# Antibody edits against a CPCC family cysteine-rich protein

The surface this antibody Fv covers is made of a helix, a strand and neighbouring loops, where charged side chains lie among hydrophobic ones. It belongs to a CPCC family cysteine-rich protein from Pseudomonadota. All structures here are predicted, and binding outcomes are computed from them, not measured.

Target sequence: MTAIDLNPTLMPCPCCGRRTITELGSYEICPVCRWEDDPVQSEDPDFSGGANELSLHLARIRWGSNSPGEA

Starting design: VH: QVQLVQSGAEVKKPGASVKVSCKAFGYTFTYYDIHWVRQAPGQGLEWVGWIVPDLGLTNYAQKFQGRVTMTRDTSISTAYMELSRLRSDDTAVYYCARERGPNIPIDIWGQGTMVTVSS VL: DIQMTQSPSSVSASVGDRVTIACRASESIYSLLNWYQQRPGKAPQLLIYAASNLESGVPSRFSGSGSGTDFTLTINSLQPEDFATYYCQQGVGRTVTFGGGTKLEIK

Folding the sequences together gives this model.
């Protein structure tokens, strides 16, 4: 019973890969993994201290994602 | 003031179930994940699982898979943990705790709920 | 599962002492290591996140270091309120594992 199942036009979250983002790079917060879609951190996955304190690389490791954009 | 307030102590017999509640105050409940962590008397902390309140998604520690169910009611900002087929070694204080997002660990803990399982 | 080993299991120290507590992971957890303090009868409180970041409101006498598998929590100039149990915690792969704890007692 989640909105994630019914939105085929959504973009994959950079952290968890679930289709939850309406517009990439707009600082939207993923409802699944709570990643805030900071375009600087997407372009530089090792950058920490953006909208998210962890870098995208570390956030993916914490979540259990093995590669960028992986579902 | 940000806080998590848990339901009161429970005494149960082996084989029963218990459902502990965790009500959030002072923040938007659906923005932060809720973890459940238990601590047997005189023992360390043991993670039970987490729930994503907005979507109802869960992840349980393997030890509890099949016996624990985590749910929530977003209309009253409340998370629940139900543990079934109780046995004496389930006696513990059960904490709910807020995770500040995928980047930040658990930062706010409830006061704990003592669950005692005895015949 | 990633196993977390804390040492020592207990330590006795005096007010003003410097104490170091170790935490070792069975495999690399990068910098995804957090430290918690639990005073008797109370819920745990976050001290350090991502190995070395001091949580807001935590005194500067607390510090964390390490990466990979070996991590330390250091308390400089112990205060009476620091006598508590300390836990490390890792969160790799959507699972959570706590160390066994280190009880810091007044000498």
């Amino acid at each position: 019973m989640t909105a994630i199942d019914l939105n085929p036009t959504l973009m994959p979250c950079p952290c968890c890969g679930r289709r939850t983002i309406t517009e990439l790079g707009s600082y939207e917060i993923c409802p699944v993994c709570r990643w805030e879609d900071d375009p600087v951190q997407s372009e530089d996955p090792d950058f920490s201290g953006g909208a998210n304190e962890l870098s995208l690389h570390l956030a993916r490791i914490r979540w259990g994602s093995n590669s960028p954009g992986e579902a | 003031q940000v806080q998590l307030v848990q339901s009161g102590a429970e005494v149960k017999k082996p084989g029963a179930s218990v459902k502990v509640s965790c009500k959030a105050f002072g923040y938007t409940f659906t923005y932060y994940d809720i973890h459940w962590v238990r601590q047997a008397p005189g023992q360390g902390l043991e993670w039970v699982g987490w729930i994503v309140p907005d979507l109802g998604l869960t992840n349980y520690a393997q030890k509890f898979q099949g016996r624990v169910t985590m749910t929530r009611d977003t209309s009253i900002s409340t998370a629940y943990m139900e543990l079934s087929r109780l046995r004496s070694d389930d006696t513990a204080v059960y904490y709910c705790a807020r995770e500040r997002g995928p980047n930040i660990p658990i930062d706010i803990w409830g006061q704990g709920t003592m669950v005692t399982v005895s015949s | 599962d990633i196993q977390m080993t804390q040492s020592p299991s207990s330590v006795s120290a005096s007010v003003g002492d410097r104490v170091t507590i170790a935490c070792r992971a069975s495999e690399s957890i990068y910098s995804l290591l957090n430290w918690y303090q639990q005073r008797p009868g109370k819920a745990p409180q976050l001290l350090i996140y991502a190995a070395s970041n001091l949580e807001s409101g935590v005194p500067s006498r607390f510090s964390g270091s390490g990466s990979g598998t070996d991590f330390t929590l250091t308390i400089n100039s112990l205060q009476p309120e620091d006598f508590a149990t300390y836990y490390c915690q890792q969160g790799v792969g959507r699972t959570v594992t706590f160390g066994g704890g280190t009880k810091l007692e007044i000498k």

The prefixes H: and L: mark the binder's heavy and light chains, and residues without a prefix are the target's. Numbering is sequential along each chain.

At the start, the light chain lies against Leu58, Ile61, Arg62 and Trp63 of the helix. The heavy chain supplies salt bridges, from H:Glu99 to Arg62 and from H:Asp33 to Arg34 on the strand.

Design 1. When L:V96E is introduced, the predicted complex is tighter than the starting one. The valine in CDR-L3 has no lasting contact with the target, whereas glutamate forms a salt bridge with Arg62. Another acidic partner for this arginine probably explains the gain, though L:Arg94 also settles against Arg62 and H:Leu57 leaves Val32. The edit is carried forward.

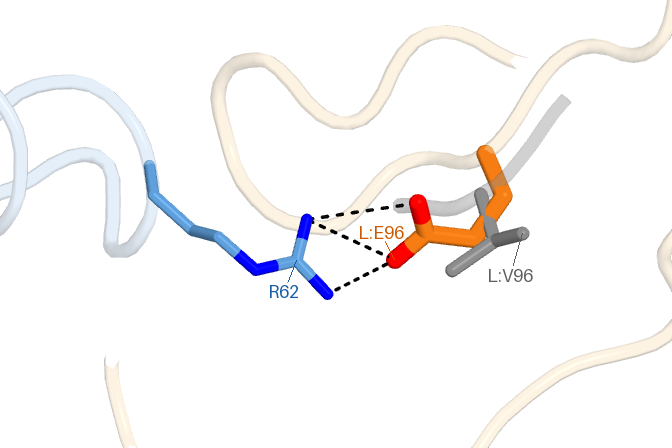
L:V96E beside Arg62, with the old side chain gray, the new one orange and the target blue. In every panel, a dashed line is a polar contact in that particular model; the text goes by what most predictions agree on, which may be fewer bonds.

Design 2. With L:L32K in place, the target is predicted to be engaged far worse than by the best design so far. This CDR-L1 leucine rests on Ile61 and Arg62, so lysine would bring a positive charge against a hydrophobic side chain and another positive charge. That explanation is an inference, since the variant cannot be placed reliably. Leucine stays.

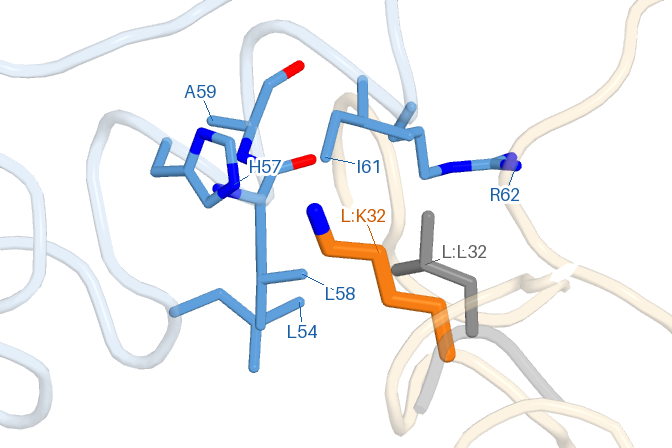
L:L32K laid onto the earlier design's pose, near Leu54, Leu58, Ile61 and Arg62.

Design 3. The H:L57Y variant's computed binding parallels that of the best design so far. Leucine at this CDR-H2 position has no consistent partner, while the larger tyrosine reaches Arg18 and Val32. The added contact brings no clear benefit, and the edit is not kept.

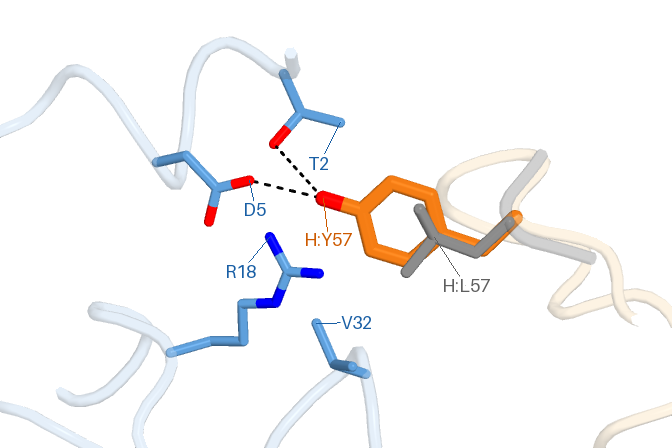
H:L57Y with Thr2, Asp5, Arg18 and Val32.

Design 4. Adding L:V92L/R94W should make binding far weaker. In CDR-L3, L:Val92 touches Ile61, while L:Arg94 lies against Arg62 and Trp63 and shares a backbone hydrogen bond with Arg62. Bulkier side chains may disturb this close fit, but no dependable pose emerges, and neither edit can be blamed alone. Both are dropped.

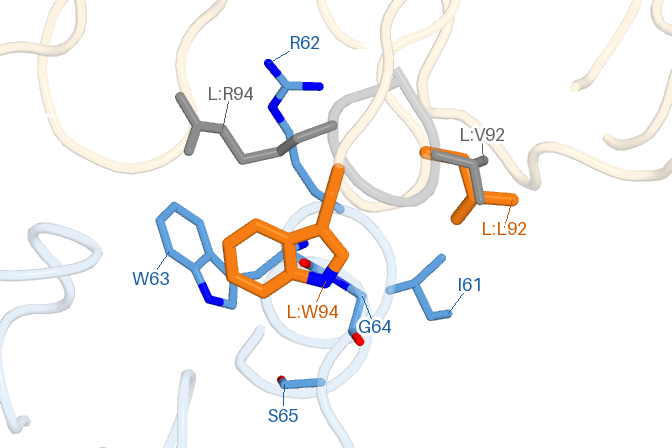
L:V92L/R94W laid onto the earlier design's pose, near Ile61, Arg62 and Trp63.

Design 5. When H:T30D/L:R94D is introduced, the modelled complex is much weaker. H:Thr30 in CDR-H1 ordinarily hydrogen-bonds through its backbone to Arg34, and the variant's contacts are uncertain. An aspartate near Arg62 might seem favourable, yet it lacks the long side chain that L:Arg94 lays against Trp63. Either edit could be responsible, and neither is kept.

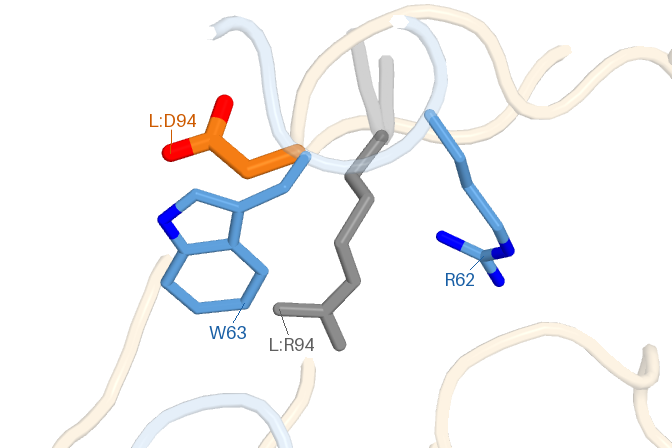
L:R94D with Arg62 and Trp63.

Design 6. With H:H35D in place, the target is expected to be engaged about as well as by the best design so far. The CDR-H1 histidine only grazes Arg62, and aspartate makes no stable contact, although H:Trp50 gains contact with Trp63. The short acid apparently does not reach far enough for a salt bridge. Histidine stays.

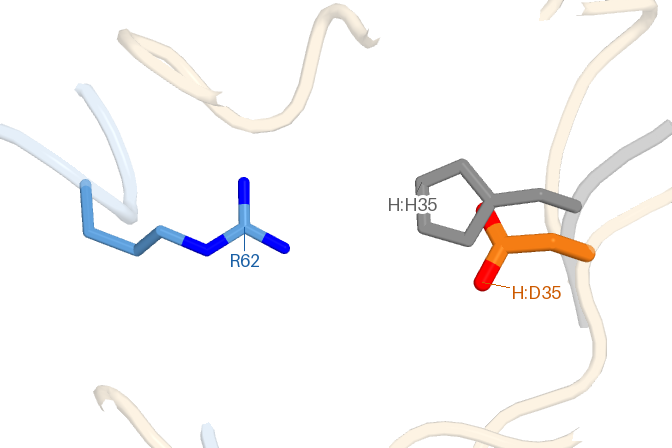
H:H35D with Arg62.

Design 7. The H:Y32R/L:Y30N variant roughly matches the best design so far in predicted binding. Heavy position 32 just brushes Arg34 as either tyrosine or arginine. In CDR-L1, asparagine retains the tyrosine's contacts with Leu58 and Ile61, suggesting that a ring is not essential there. The pair is set aside.

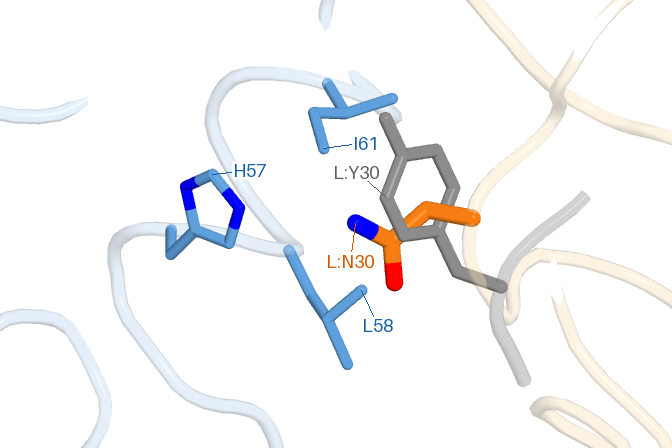
L:Y30N with His57, Leu58 and Ile61.

Design 8. Adding H:E99N/L:R94L is predicted to weaken binding. Asparagine removes the charge that H:Glu99 in CDR-H3 offers Arg62, and leucine shortens the side chain lying along Arg62 and Trp63. Both are plausible costs, but the edits come together and the variant has no trustworthy pose. Neither is retained.

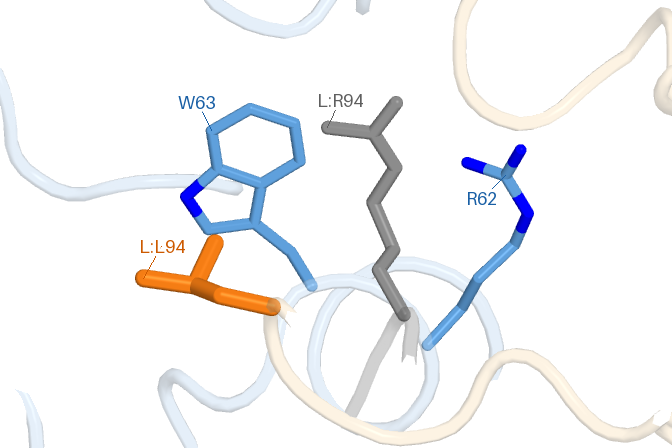
L:R94L with Arg62 and Trp63.

Design 9. When H:D54S/L:R94L is introduced, the computed complex is weaker, and its geometry is again unresolved. H:Asp54 in CDR-H2 only skims Pro31, so suspicion falls on the loss of L:Arg94. Each design replacing that arginine has fared worse, though none changes it alone. Both edits are dropped.

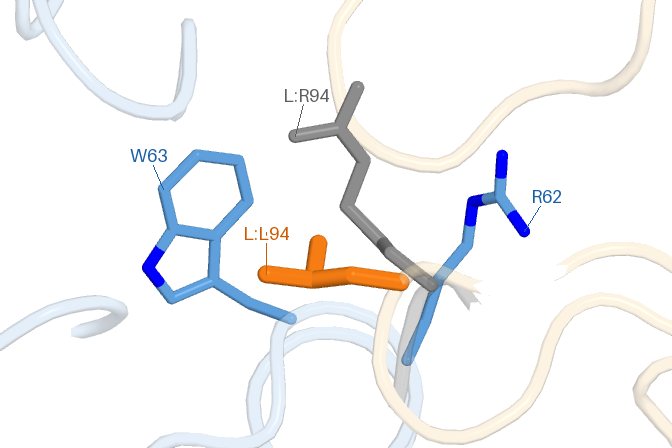
L:R94L beside Arg62 and Trp63.

Design 10. With H:Y31W/Y32E in place, the modelled target is engaged about as well as by the best design so far. Heavy position 31 bonds to Arg34 through its backbone, which tryptophan does just as tyrosine does. The neighbouring glutamate stays at the fringe of Arg34 without forming a salt bridge. The tyrosines remain.

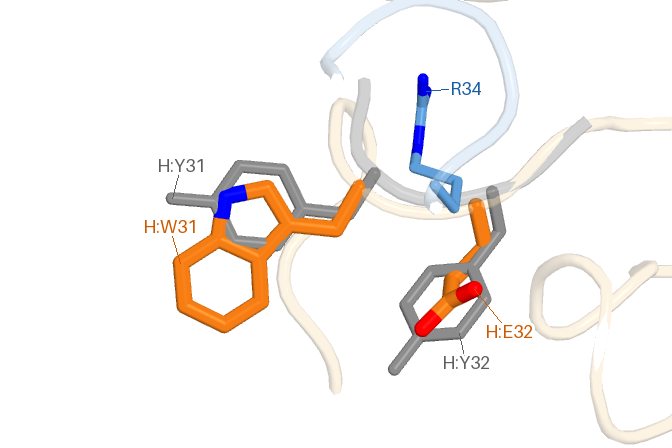
H:Y31W/Y32E with Arg34.

Design 11. The H:P102V/I104S variant outperforms the best design so far in predicted binding. In CDR-H3, proline rests on Cys33, Arg34 and Trp35. Valine instead nestles among Cys15, Trp35, Ala59, Arg62 and Trp63 and makes a backbone-to-backbone hydrogen bond with Cys33, possibly using the amide hydrogen that proline lacks. Serine, meanwhile, gives up the isoleucine's contact with Glu53. The contacts point toward valine, but its contribution is not isolated. Both edits are carried forward.

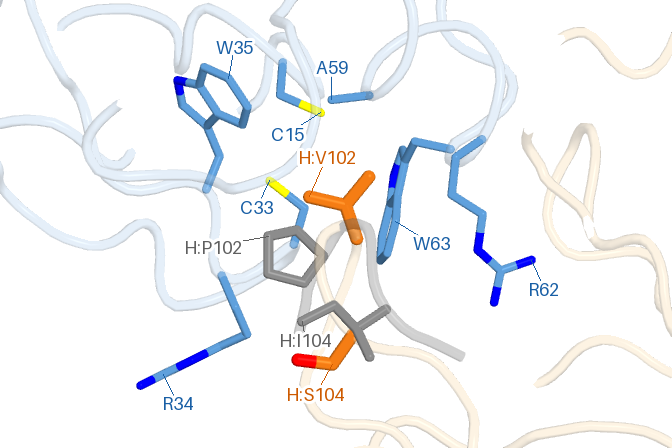
H:P102V/I104S with Cys15, Cys33, Arg34, Trp35, Ala59, Arg62 and Trp63.

Design 12. Adding H:Y31N should leave binding essentially unchanged. The tyrosine now leans on Arg34, and asparagine trades that packing for a backbone hydrogen bond to the same residue. Together with design 10, this suggests a tolerant position. The edit is not kept.

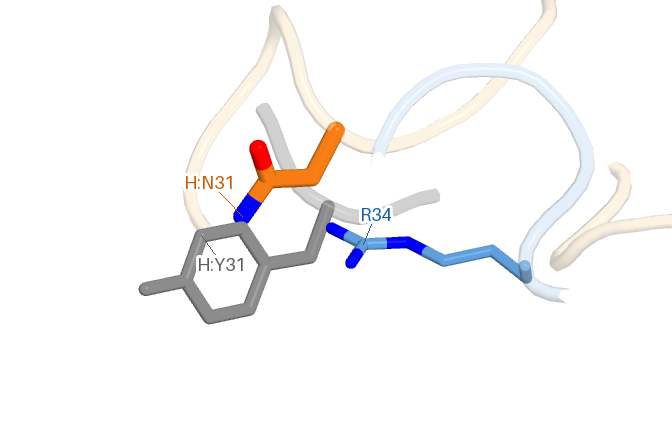
H:Y31N with Arg34.

Design 13. When L:G91N is introduced, the predicted complex is weaker. The CDR-L3 glycine hydrogen-bonds through its backbone to Arg62. Asparagine merely rests against that arginine, and L:Arg94 stops packing on it. A side chain here seems to crowd the arrangement around Arg62, so glycine stays.

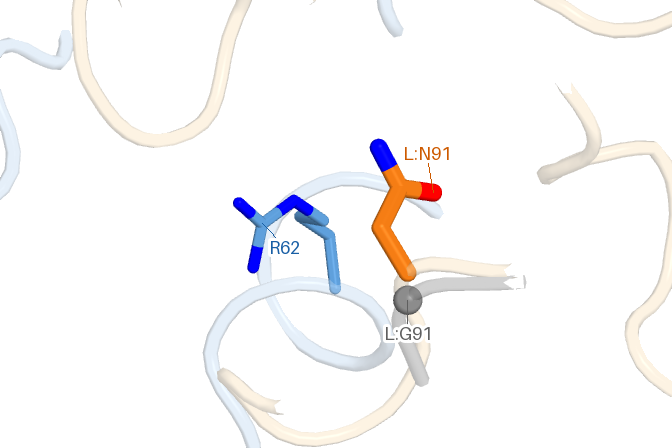
L:G91N with Arg62.

Design 14. With H:P105R in place, the target is predicted to be engaged far better than by the best design so far. This CDR-H3 proline has no persistent contact, and arginine only just reaches Glu53. Elsewhere, H:Leu57 meets Trp63, while H:Val102 loses Trp35 and H:Asn103 loses its hydrogen bond and packing with Asn52. These contacts do not explain so large a gain, although attraction to Glu53 or a backbone freed from proline may contribute. The edit is carried forward.

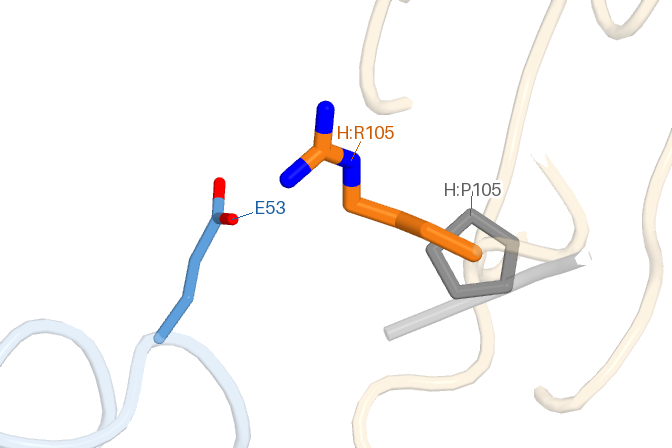
H:P105R with Glu53.

Design 15. The H:R100E variant underperforms the best design so far in computed binding. H:Arg100 in CDR-H3 lies against Arg34 despite their like charges, whereas glutamate finds no steady partner. H:Val102 loses Cys15 and Trp63, and H:Leu57 also leaves Trp63. New contacts of H:Val102 with Trp35 and H:Ser104 with Arg62 apparently fail to compensate. Arginine stays.

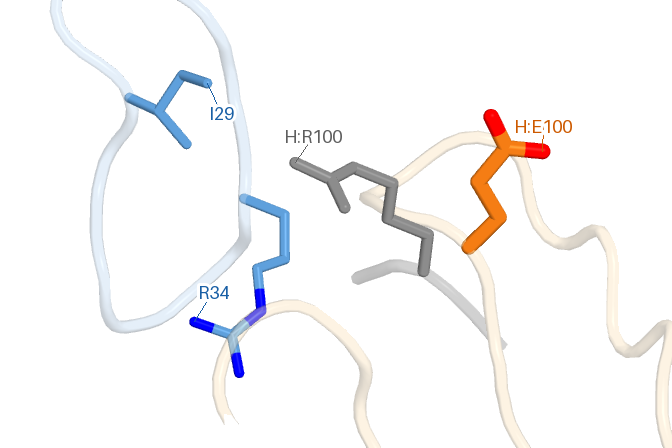
H:R100E with Ile29 and Arg34.

Design 16. Adding L:N53Y/G91Q is expected to make binding far weaker. In CDR-L2, tyrosine loses the asparagine's faint contact with Glu53. Glutamine repeats the pattern of design 13: packing replaces the backbone bond to Arg62, and the L:Arg94 side chain draws away from it. This suggests crowding again, despite some new CDR-H3 contacts, but the tyrosine may share the blame. Both are dropped.

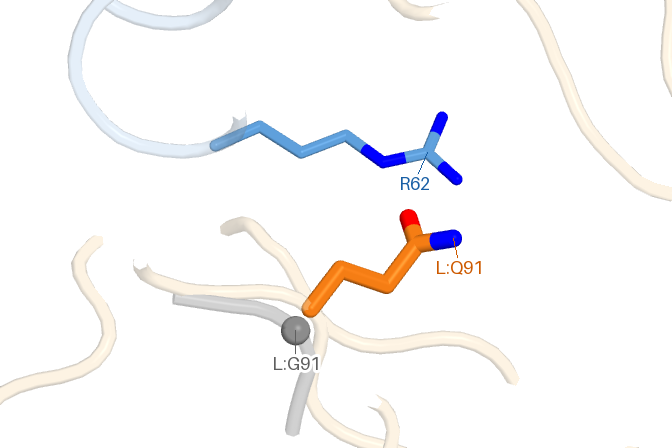
L:G91Q with Arg62.

Design 17. When H:R100T is introduced, the modelled complex is weaker. Threonine loses the contact with Arg34, H:Val102 exchanges Arg62 and Trp63 for Trp35, and H:Leu57 leaves Trp63. Since neutral and acidic replacements both fall short, arginine probably helps hold CDR-H3 in position. It is retained.

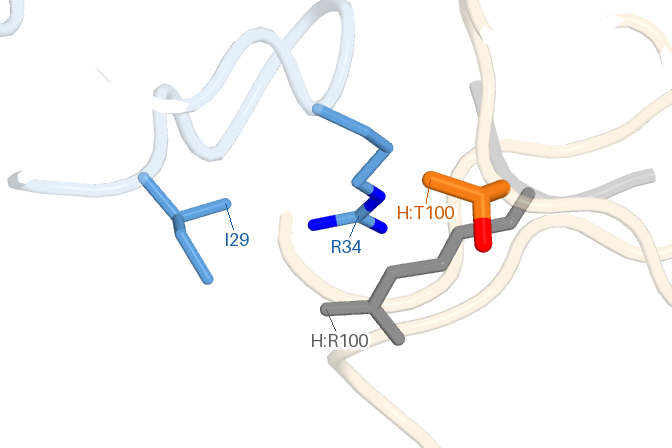
H:R100T with Ile29 and Arg34.

Design 18. With H:V102W in place, predicted engagement is far worse than with the best design so far. Valine fits among Cys15, Ala59, Arg62 and Trp63 while its backbone bonds to Cys33. An indole ring is probably too large for that space, though there is no reliable pose to confirm it. Valine stays.

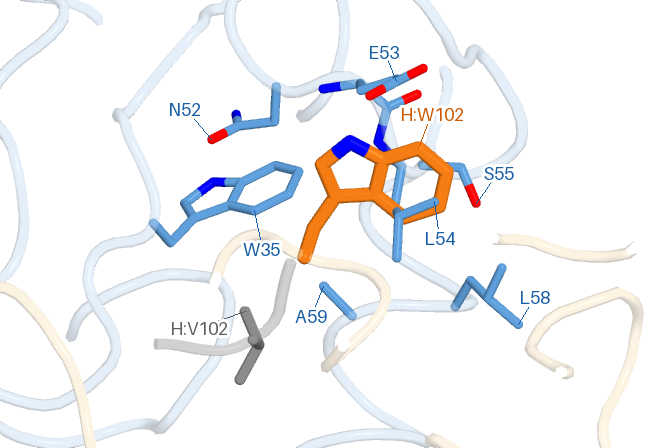
H:V102W laid onto the earlier design's pose, near Trp35, Glu53, Leu54, Leu58 and Ala59.

The best overall is design 14, which carries L:V96E and H:P102V/I104S/P105R. It is predicted to bind far better than the start, and its interface is modelled with moderate confidence.

Final design: VH: QVQLVQSGAEVKKPGASVKVSCKAFGYTFTYYDIHWVRQAPGQGLEWVGWIVPDLGLTNYAQKFQGRVTMTRDTSISTAYMELSRLRSDDTAVYYCARERGVNSRIDIWGQGTMVTVSS VL: DIQMTQSPSSVSASVGDRVTIACRASESIYSLLNWYQQRPGKAPQLLIYAASNLESGVPSRFSGSGSGTDFTLTINSLQPEDFATYYCQQGVGRTETFGGGTKLEIK

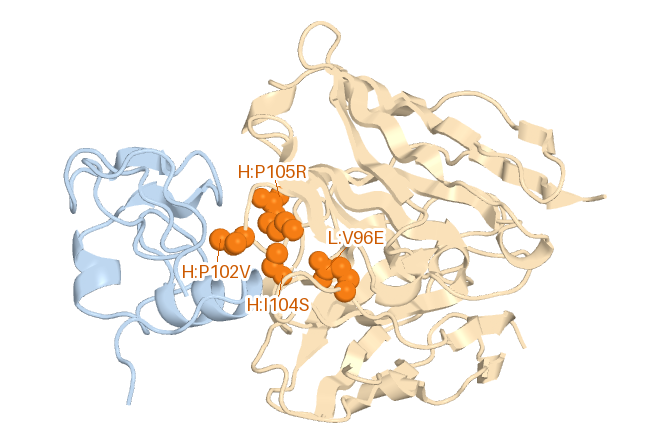
The whole final complex, with the target pale blue, the binder pale orange and side chains that differ from the start as orange spheres.

The predictions favor a binder that surrounds Arg62, with acids at H:Glu99 and L:Glu96 and backbone hydrogen bonds from L:Gly91, L:Gly93 and L:Arg94. Nonpolar side chains cover the rest of the helix: L:Leu32 and L:Val92 at Ile61, and H:Trp50 and H:Leu57 at Trp63. On the strand, Arg34 takes a salt bridge from H:Asp33 and packing from H:Arg100. In CDR-H3, the models favor the compact H:Val102, introduced together with H:Ser104, and arginine in place of proline at heavy position 105, near Glu53.

They disfavor lysine at light position 32, an amide side chain in place of L:Gly91, a bulky ring at heavy position 102 and shorter replacements for H:Arg100. Replacing L:Arg94 also looks risky, on the evidence of paired edits. The changes tried at heavy positions 31, 32, 35 and 57 and light position 30 make little predicted difference. An acid merely placed near a target arginine is not enough: the one that improves predicted binding reaches it and forms a salt bridge.